User: The target is a PAC domain-containing protein from Gammaproteobacteria.

Target sequence: MMSVVNNIEREQAWNSVERMFAVITFTPDGIVTDANSVFLDAMGYTHDQVAGQHHRTFCDSKLVESSEYRAFWDALRSGKSQHGTFRRLRKDGSEIFLYAEYAPLLNEQGQVTKVIKVAQNVSRVAENLIRQLGMSEKLIGRLMTL

Starting binder: SKEEALEYLKKSFKEIGKELPGGDGALAQAIINVAIETLDKYPDYLDDKLEDYKEMVKVFKFLNGLN

Folding the sequences together gives this model.
């Protein structure tokens, strides 16, 4: 009885924290497997529109074509987490700034089987900081992670 | 003060991270990392998100009390 009640309360408490973050999961090849409503709302997609799509869907084409983008996914496949401020594109083409961590999950054989991304939408504060410091568009690109 | 709130929240998340509730540790750790690092990089994030962060601390303290 007490054990069953604690598990329900624990799950409900955990779910309340997850609702405060954009969460999306990928295969090691960058294919979306799932995304929560916070991610979907921030990016302007529905679940059906992102499931099975590649991570490049959220990125500008210049980045996708770069060797840096390939190296990013190679690092994740090797088990190295990635973190920082990421500039991404919403469905409508507008930019969004996400502070995020990509955390690879390994099986017992040490192979990456999944990548979890956890993010917060920092667009307003990042844009305010950029404006306050008078940063050029080129300098902004240098300060962002991918 | 805002500076005191920032330090309290970051300290709280660091302590919670050391004693994470059982289960899915990778997701929980990623959440804690992002919560801390966002405040480190963008302290003004708290201007809109103070109540969310306070709630997260309450929830994590509750989770630790169950484990």
């Amino acid at each position: 009885m007490m054990s069953v009640v604690n598990n329900i309360e624990r799950e409900q408490a955990w779910n309340s924290v997850e609702r405060m973050f954009a969460v999306i999961t990928f295969t090691p090849d960058g294919i979306v497997t799932d995304a929560n409503s916070v991610f979907l709302d921030a990016m302007g997609y529905t679940h059906d529109q992102v499931a099975g799509q590649h991570h490049r869907t959220f990125c500008d084409s210049k980045l996708v074509e770069s060797s840096e983008y390939r190296a990013f996914w190679d690092a994740l496949r090797s088990g190295k987490s990635q973190h920082g401020t990421f500039r991404r594109l919403r469905k409508d083409g507008s930019e969004i700034f996400l502070y995020a961590e990509y955390a690879p999950l390994l099986n017992e054989q040490g192979q990456v089987t999944k990548v979890i991304k956890v993010a917060q939408n920092v667009s307003r504060v990042a844009e305010n900081l950029i404006r306050q410091l008078g940063m050029s568009e080129k300098l902004i690109g240098r300060l962002m992670t991918l | 003060s805002k500076e005191e709130a920032l330090e309290y929240l970051k300290k709280s998340f660091k302590e919670i991270g050391k004693e994470l509730p059982g289960g899915d540790g990778a997701l929980a750790q990623a959440i804690i990392n992002v919560a801390i690092e966002t405040l480190d990089k963008y302290p003004d994030y708290l201007d809109d998100k103070l109540e969310d962060y306070k709630e997260m601390v309450k929830v994590f303290k509750f989770l630790n009390g169950l484990n």

Model: All structures and outcomes here are computed predictions, not measurements.

User: What happens when the binder takes G22L, A28G and V34E?

Model: It underperforms badly in silico, with no reliable pose. Binder V34, on helix 2, originally nestles among target F21, A100, E101, V118 and Q120, so glutamate would plausibly bury a charge beside another acid. A28G also removes a methyl group resting on target W14, while loop residue G22 has no lasting contact to lose. The starting sequence remains the working design.

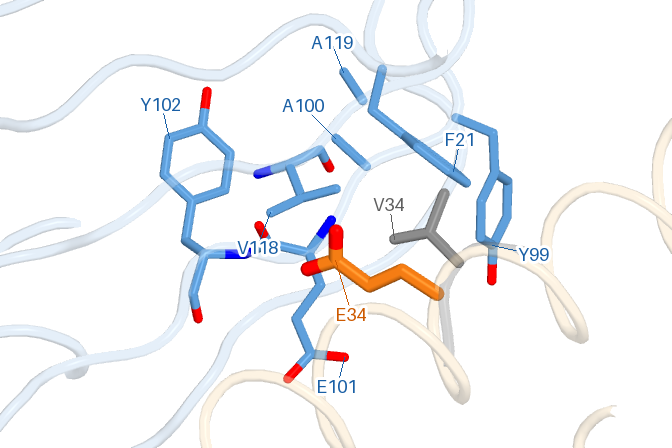
V34E, laid onto the earlier pose near target F21, E101 and V118, with the old side chain gray, the new one orange and target residues blue. Each close-up shows one of several predicted models, with close polar atoms joined by dashes; the discussion ignores those that don't recur across predictions.

User: How about E37D with L66E?

Model: The pair performs about the same in silico and is not kept. On helix 2, the shorter D37 still hydrogen-bonds to target Y99 and no longer sits close to the like charge of E101. Near the binder's end, E66 gives up leucine's contacts with target N6 and R10. Either both effects are small or they cancel.

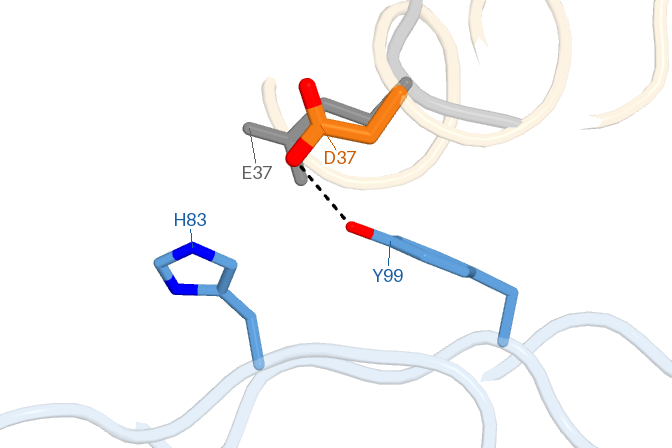
E37D beside target H83 and Y99.

User: And V34M with D52V?

Model: This variant underperforms by a wide margin, and its placement is uncertain. Methionine is hydrophobic but may be too long for valine's niche by target F21 and V118. D52V alters a helix 4 residue lying against target M20, so it could also contribute. Neither is adopted.

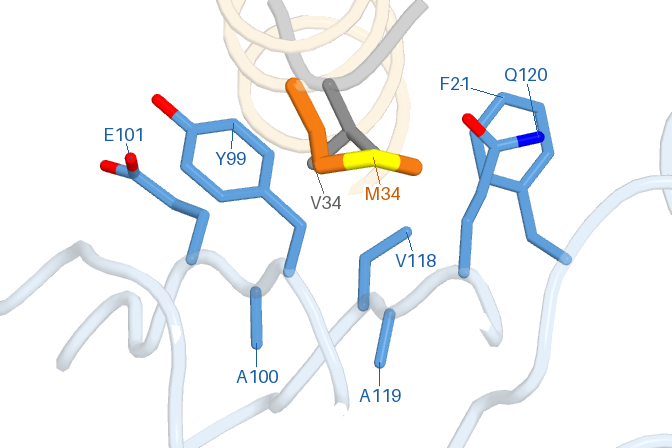
V34M among target F21, E101, V118 and Q120.

User: What do V34S and Y45F do?

Model: They heavily underperform the working design. Small, polar S34 only grazes the target residues around it, and binder N33 and E37 lose their hydrogen bonds to target E101 and Y99. On helix 3, F45 still lies against target Q120 and V122 but lacks the hydroxyl that bonded to Q120. A loosened helix 2 is a plausible cause, and both changes are dropped.

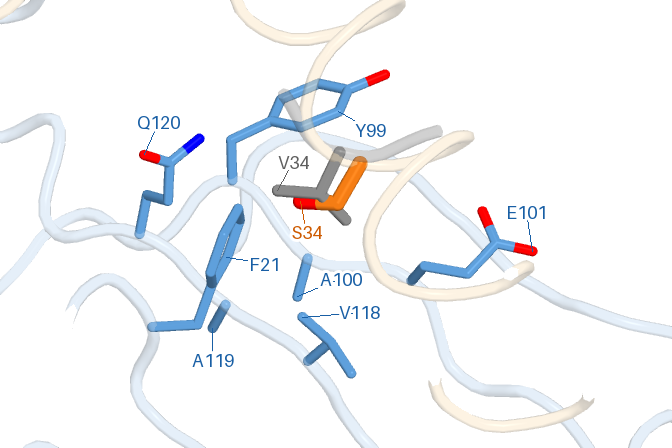
V34S facing target F21, Y99, E101, V118 and Q120.

User: What about Y53I and L63F?

Model: The result underperforms severely, yielding no trustworthy complex, and is discarded. Isoleucine cannot make the hydrogen bond from binder Y53 to target Q120. Further along helix 4, phenylalanine adds bulk where L63 meets target R10. Either could be responsible.

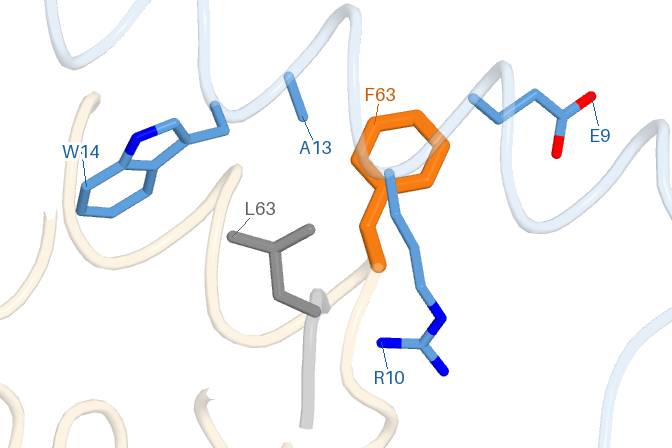
L63F near target E9, R10, A13 and W14.

User: Suppose the changes are K41N, M56L and V59A.

Model: That combination outperforms the starting binder in silico and becomes the working design. At the end of helix 2, N41 settles against target Y99, which lysine only brushed. On helix 4, L56 keeps methionine's contacts with target V17, M20 and F21, while A59 touches A13 and V17 more lightly than valine. Binder Y53 now reaches target M20, and E55 leaves it. Helix 4 may seat better, though no single change can be credited.

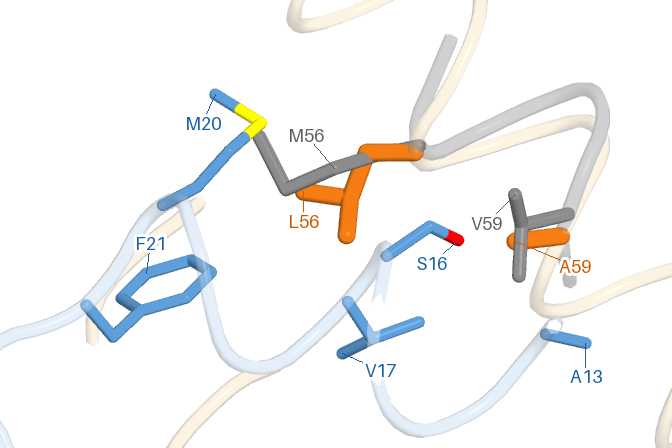
M56L and V59A against target A13, S16, V17, M20 and F21.

User: How do L27H, A30P and I31V fare?

Model: These helix 2 changes underperform and are left behind. H27 keeps target I116 but loses leucine's contacts with W14 and V23. V31 retains isoleucine's partners, and P30 adds target A103, although proline tends to strain a helix. Thinner hydrophobic cover or that strain may explain the decline.

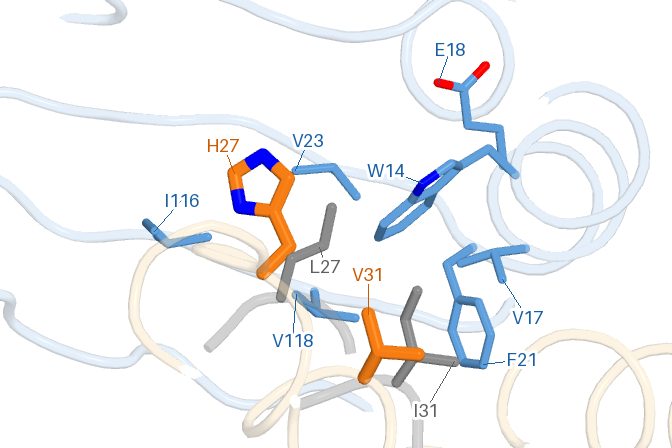
I31V and L27H near target W14, V17, F21, V23 and I116.

User: What comes of V34Y, D52V and L56V?

Model: They underperform drastically, with no dependable pose, so the working design stands. Tyrosine is probably too large for the space V34 fills by target F21 and A100. The valines at 52 and 56 also put poor helix formers where the binder covers target M20.

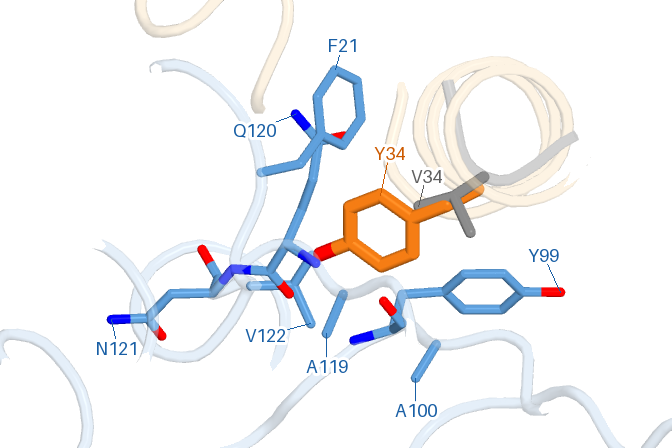
V34Y, laid onto the earlier pose, near target F21, Y99, A100 and Q120.

User: And T38V with N41K?

Model: Performance is essentially level, and neither is retained. On helix 2, V38 trades threonine's hydrogen bond to target Q120 for nonpolar contact with Y99 and V122. K41 leans on Y99 as asparagine does. Binder E37 also loses its bond to Y99, so both hydrogen bonds appear replaceable.

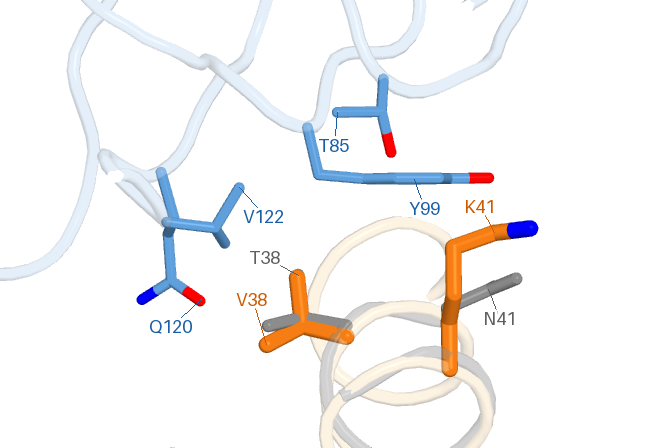
T38V and N41K beside target T85, Y99, Q120 and V122.

User: What is the effect of Y45R and F62Y?

Model: The design underperforms sharply, and both are rejected. R45 still bonds to target Q120 and adds a bond to the N121 backbone, while Y62 on helix 4 gains one to target E9. However, the tyrosine ring's contacts with target V122 and V125 disappear, as does binder T38's bond to Q120. The new polar contacts apparently do not make up for those losses.

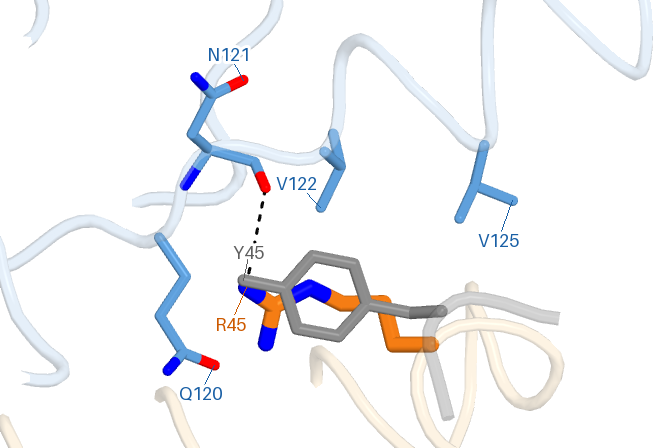
Y45R beside target Q120, N121, V122 and V125.

User: What about L27I, I31A and Y45F?

Model: This set underperforms and is not carried forward. A31 touches only target F21, where isoleucine also reaches V17 and V118, and I27 loses target V23. F45 preserves the ring's packing without the bond to Q120. A gap at position 31 is a reasonable suspect, but it is not tested alone.

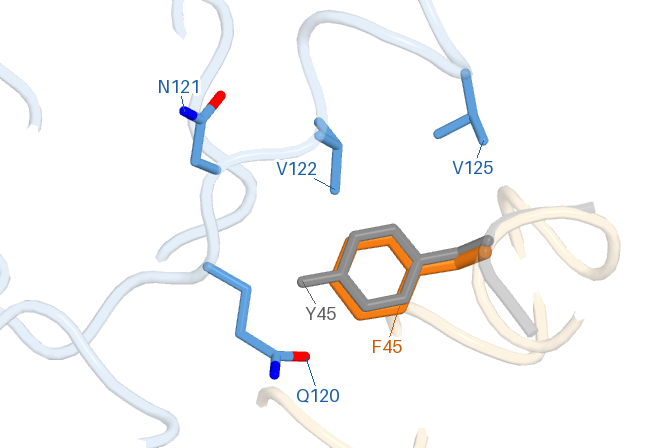
Y45F against target Q120, N121, V122 and V125.

User: How does the binder respond to L27K, A59R and F60I?

Model: It underperforms, so the working design is unchanged. K27 forms a salt bridge with target E18 but abandons W14 and V23. R59 bonds to the target's S16 backbone, while I60 loses phenylalanine's contact with V17. Binder D52 and Y53 also come away from target M20. This face seems to reward hydrophobic cover over added polar contacts.

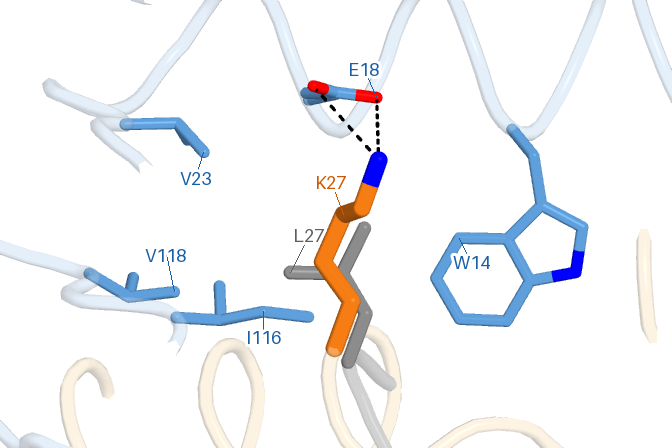
L27K near target W14, E18, V23 and I116.

User: And A28V, E37A and Y42N?

Model: Together they underperform greatly, giving no convincing pose, and are set aside. Binder Y42, in the loop after helix 2, bonds to target T85 and covers V122, V125 and A126, a span asparagine is unlikely to match. A37 cannot bond to target Y99, and V28 adds bulk by target W14, so the cause stays open.

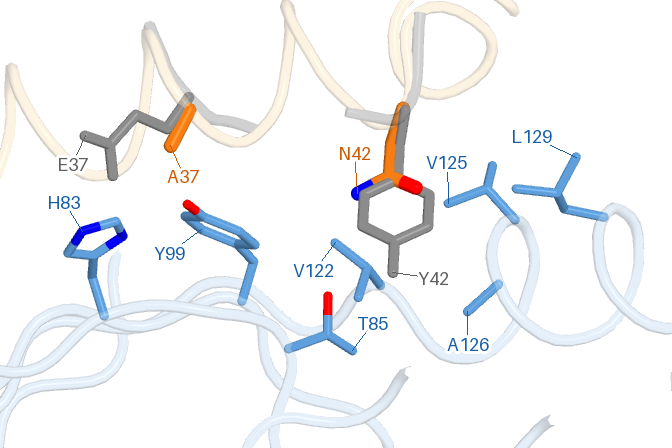
Y42N and E37A, laid onto the earlier pose, near target T85, Y99, V122, V125 and A126.

User: What follows from V34A, Y53F and L56M?

Model: The variant underperforms steeply, lacks a credible placement and is dropped. Alanine probably underfills the site by target F21 and V118, and F53 lacks the hydroxyl that bonds to target Q120. M56 restores a residue the starting binder accommodates, making it the least likely cause.

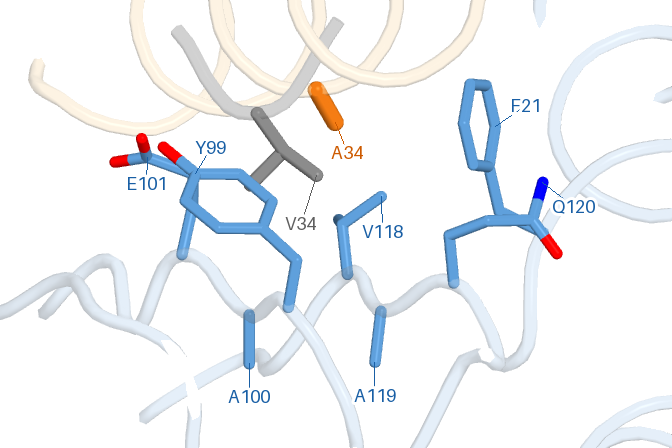
V34A facing target F21, A100, E101 and V118.

User: What if the changes are N41K, Y53W and F60Y?

Model: They underperform by a long way and are not kept. K41 stays on target Y99. W53 contacts target M20, F21 and Q120, and Y60 extends from V17 to A13 and W14. Yet the hydrogen bonds from binder positions 53 and 38 to Q120 vanish, along with E37's to Y99. The larger side chains may disturb the fit around Q120.

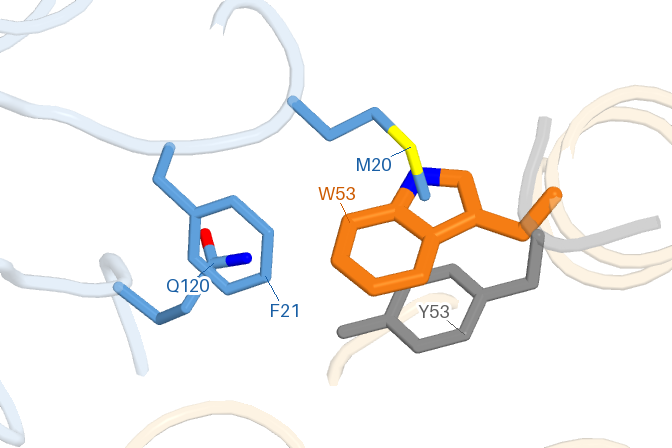
Y53W near target M20, F21 and Q120, with the old binder laid onto the new pose.

User: How about E37G, Y45H and L66F?

Model: They perform on a par with the working design, which stays. G37 and H45 lose their bonds to target Y99 and Q120 and only skim the surface. Meanwhile F66 adds target N6 to its R10 contact, and binder V34 and Y42 close in on Y99. These gains may compensate, and neither lost bond looks essential.

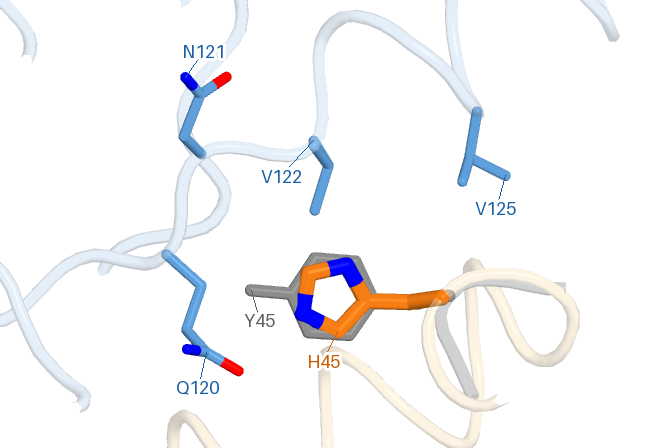
Y45H beside target Q120, N121, V122 and V125.

User: What do E37Y and D44E bring?

Model: The pair underperforms dramatically and is discarded. Y37 lies against target Y99 without a hydrogen bond, while E44 on helix 3 remains peripheral, grazing target R124 instead of V125. The binder shifts, with L27, A28 and V34 losing target V23, W14 and A100 respectively. Since glycine at 37 is tolerated, the ring's bulk is a likelier cause than the missing bond.

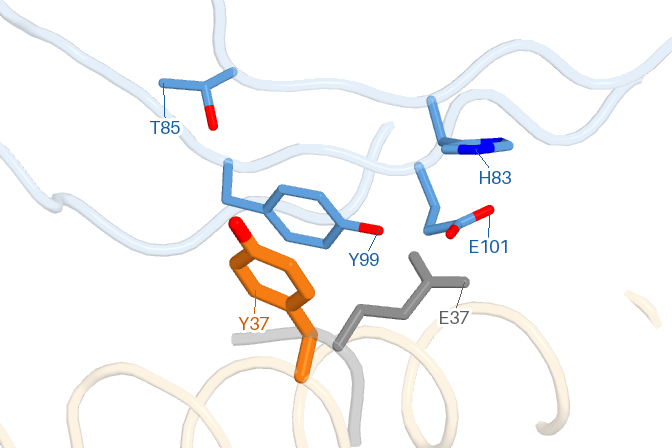
E37Y near target H83, T85, Y99 and E101.

User: And V34I, E37Q and F60L?

Model: This trio underperforms and is passed over. I34 gains target Y99 but loses V118 and A119, while binder I31 and A35 slip off target V118 and F21. Q37 touches Y99 without bonding, though binder N41 now bonds there, and L60 keeps target V17. Even one extra carbon at 34 may nudge helix 2 out of place.

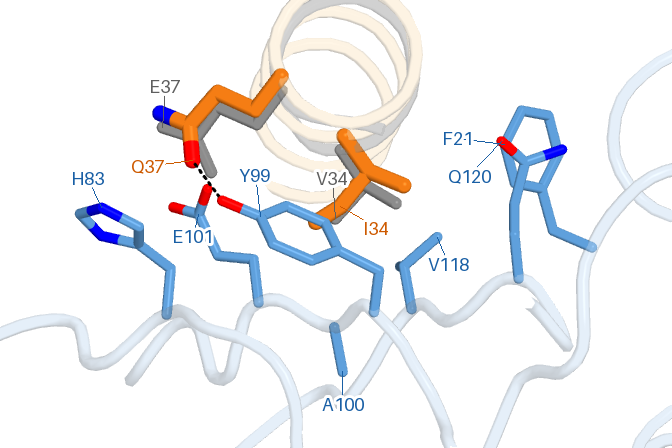
V34I and E37Q among target F21, Y99, A100, E101 and V118.

User: What happens with I31M and N64Y?

Model: They outperform the working design in silico, and both are adopted. M31 keeps target V17, F21 and V118 and also reaches W14, which binder A28 no longer touches. On helix 4, Y64 brushes W14, where asparagine has no lasting contact. Better cover of that tryptophan may be the reason, though the two changes are not separated.

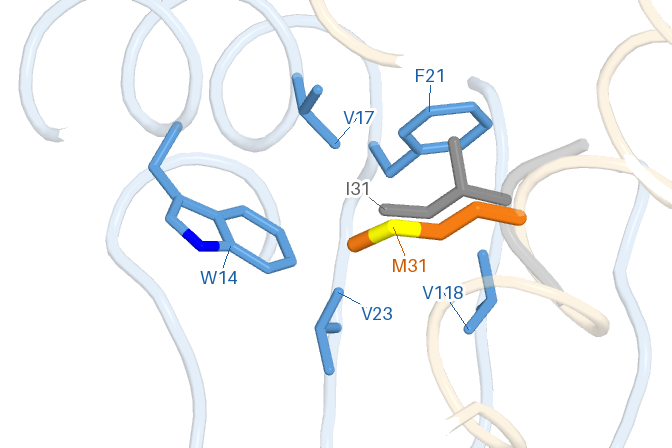
I31M among target W14, V17, F21, V23 and V118.

User: Which design is best overall, and what does this target want?

Model: The best carries I31M, K41N, M56L, V59A and N64Y. It far outperforms the start in silico, and its interface is predicted with confidence.

Its sequence is: SKEEALEYLKKSFKEIGKELPGGDGALAQAMINVAIETLDNYPDYLDDKLEDYKELVKAFKFLYGLN

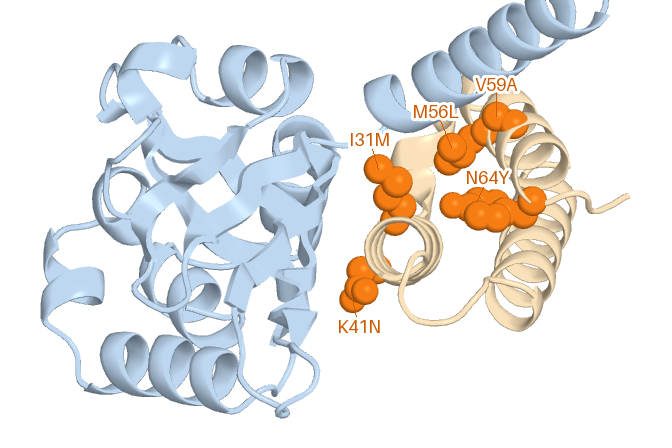
The whole final complex, with the target pale blue, the binder pale orange and side chains that differ from the start as orange spheres.

The predictions favor close hydrophobic cover of target W14, V17, M20, F21 and V118 by binder helices 2 and 4. That means leucine at 27, a long nonpolar residue such as methionine at 31, leucine at 56 beside a small residue at 59, and phenylalanine at 60. Valine at 34 looks especially important, since every variant replacing it underperforms, though always alongside other changes.

Around target Q120, V122 and V125, they favor tyrosines at binder 42 and 53, bonding to target T85 and Q120, and a ring at 45. Binder positions 38, 41 and 66 look more forgiving, as does 37 apart from bulk.

For predicted binding, avoid resizing or charging position 34, shrinking 31, replacing Y53, putting a large ring at 37, or trading hydrophobic packing for extra hydrogen bonds and salt bridges.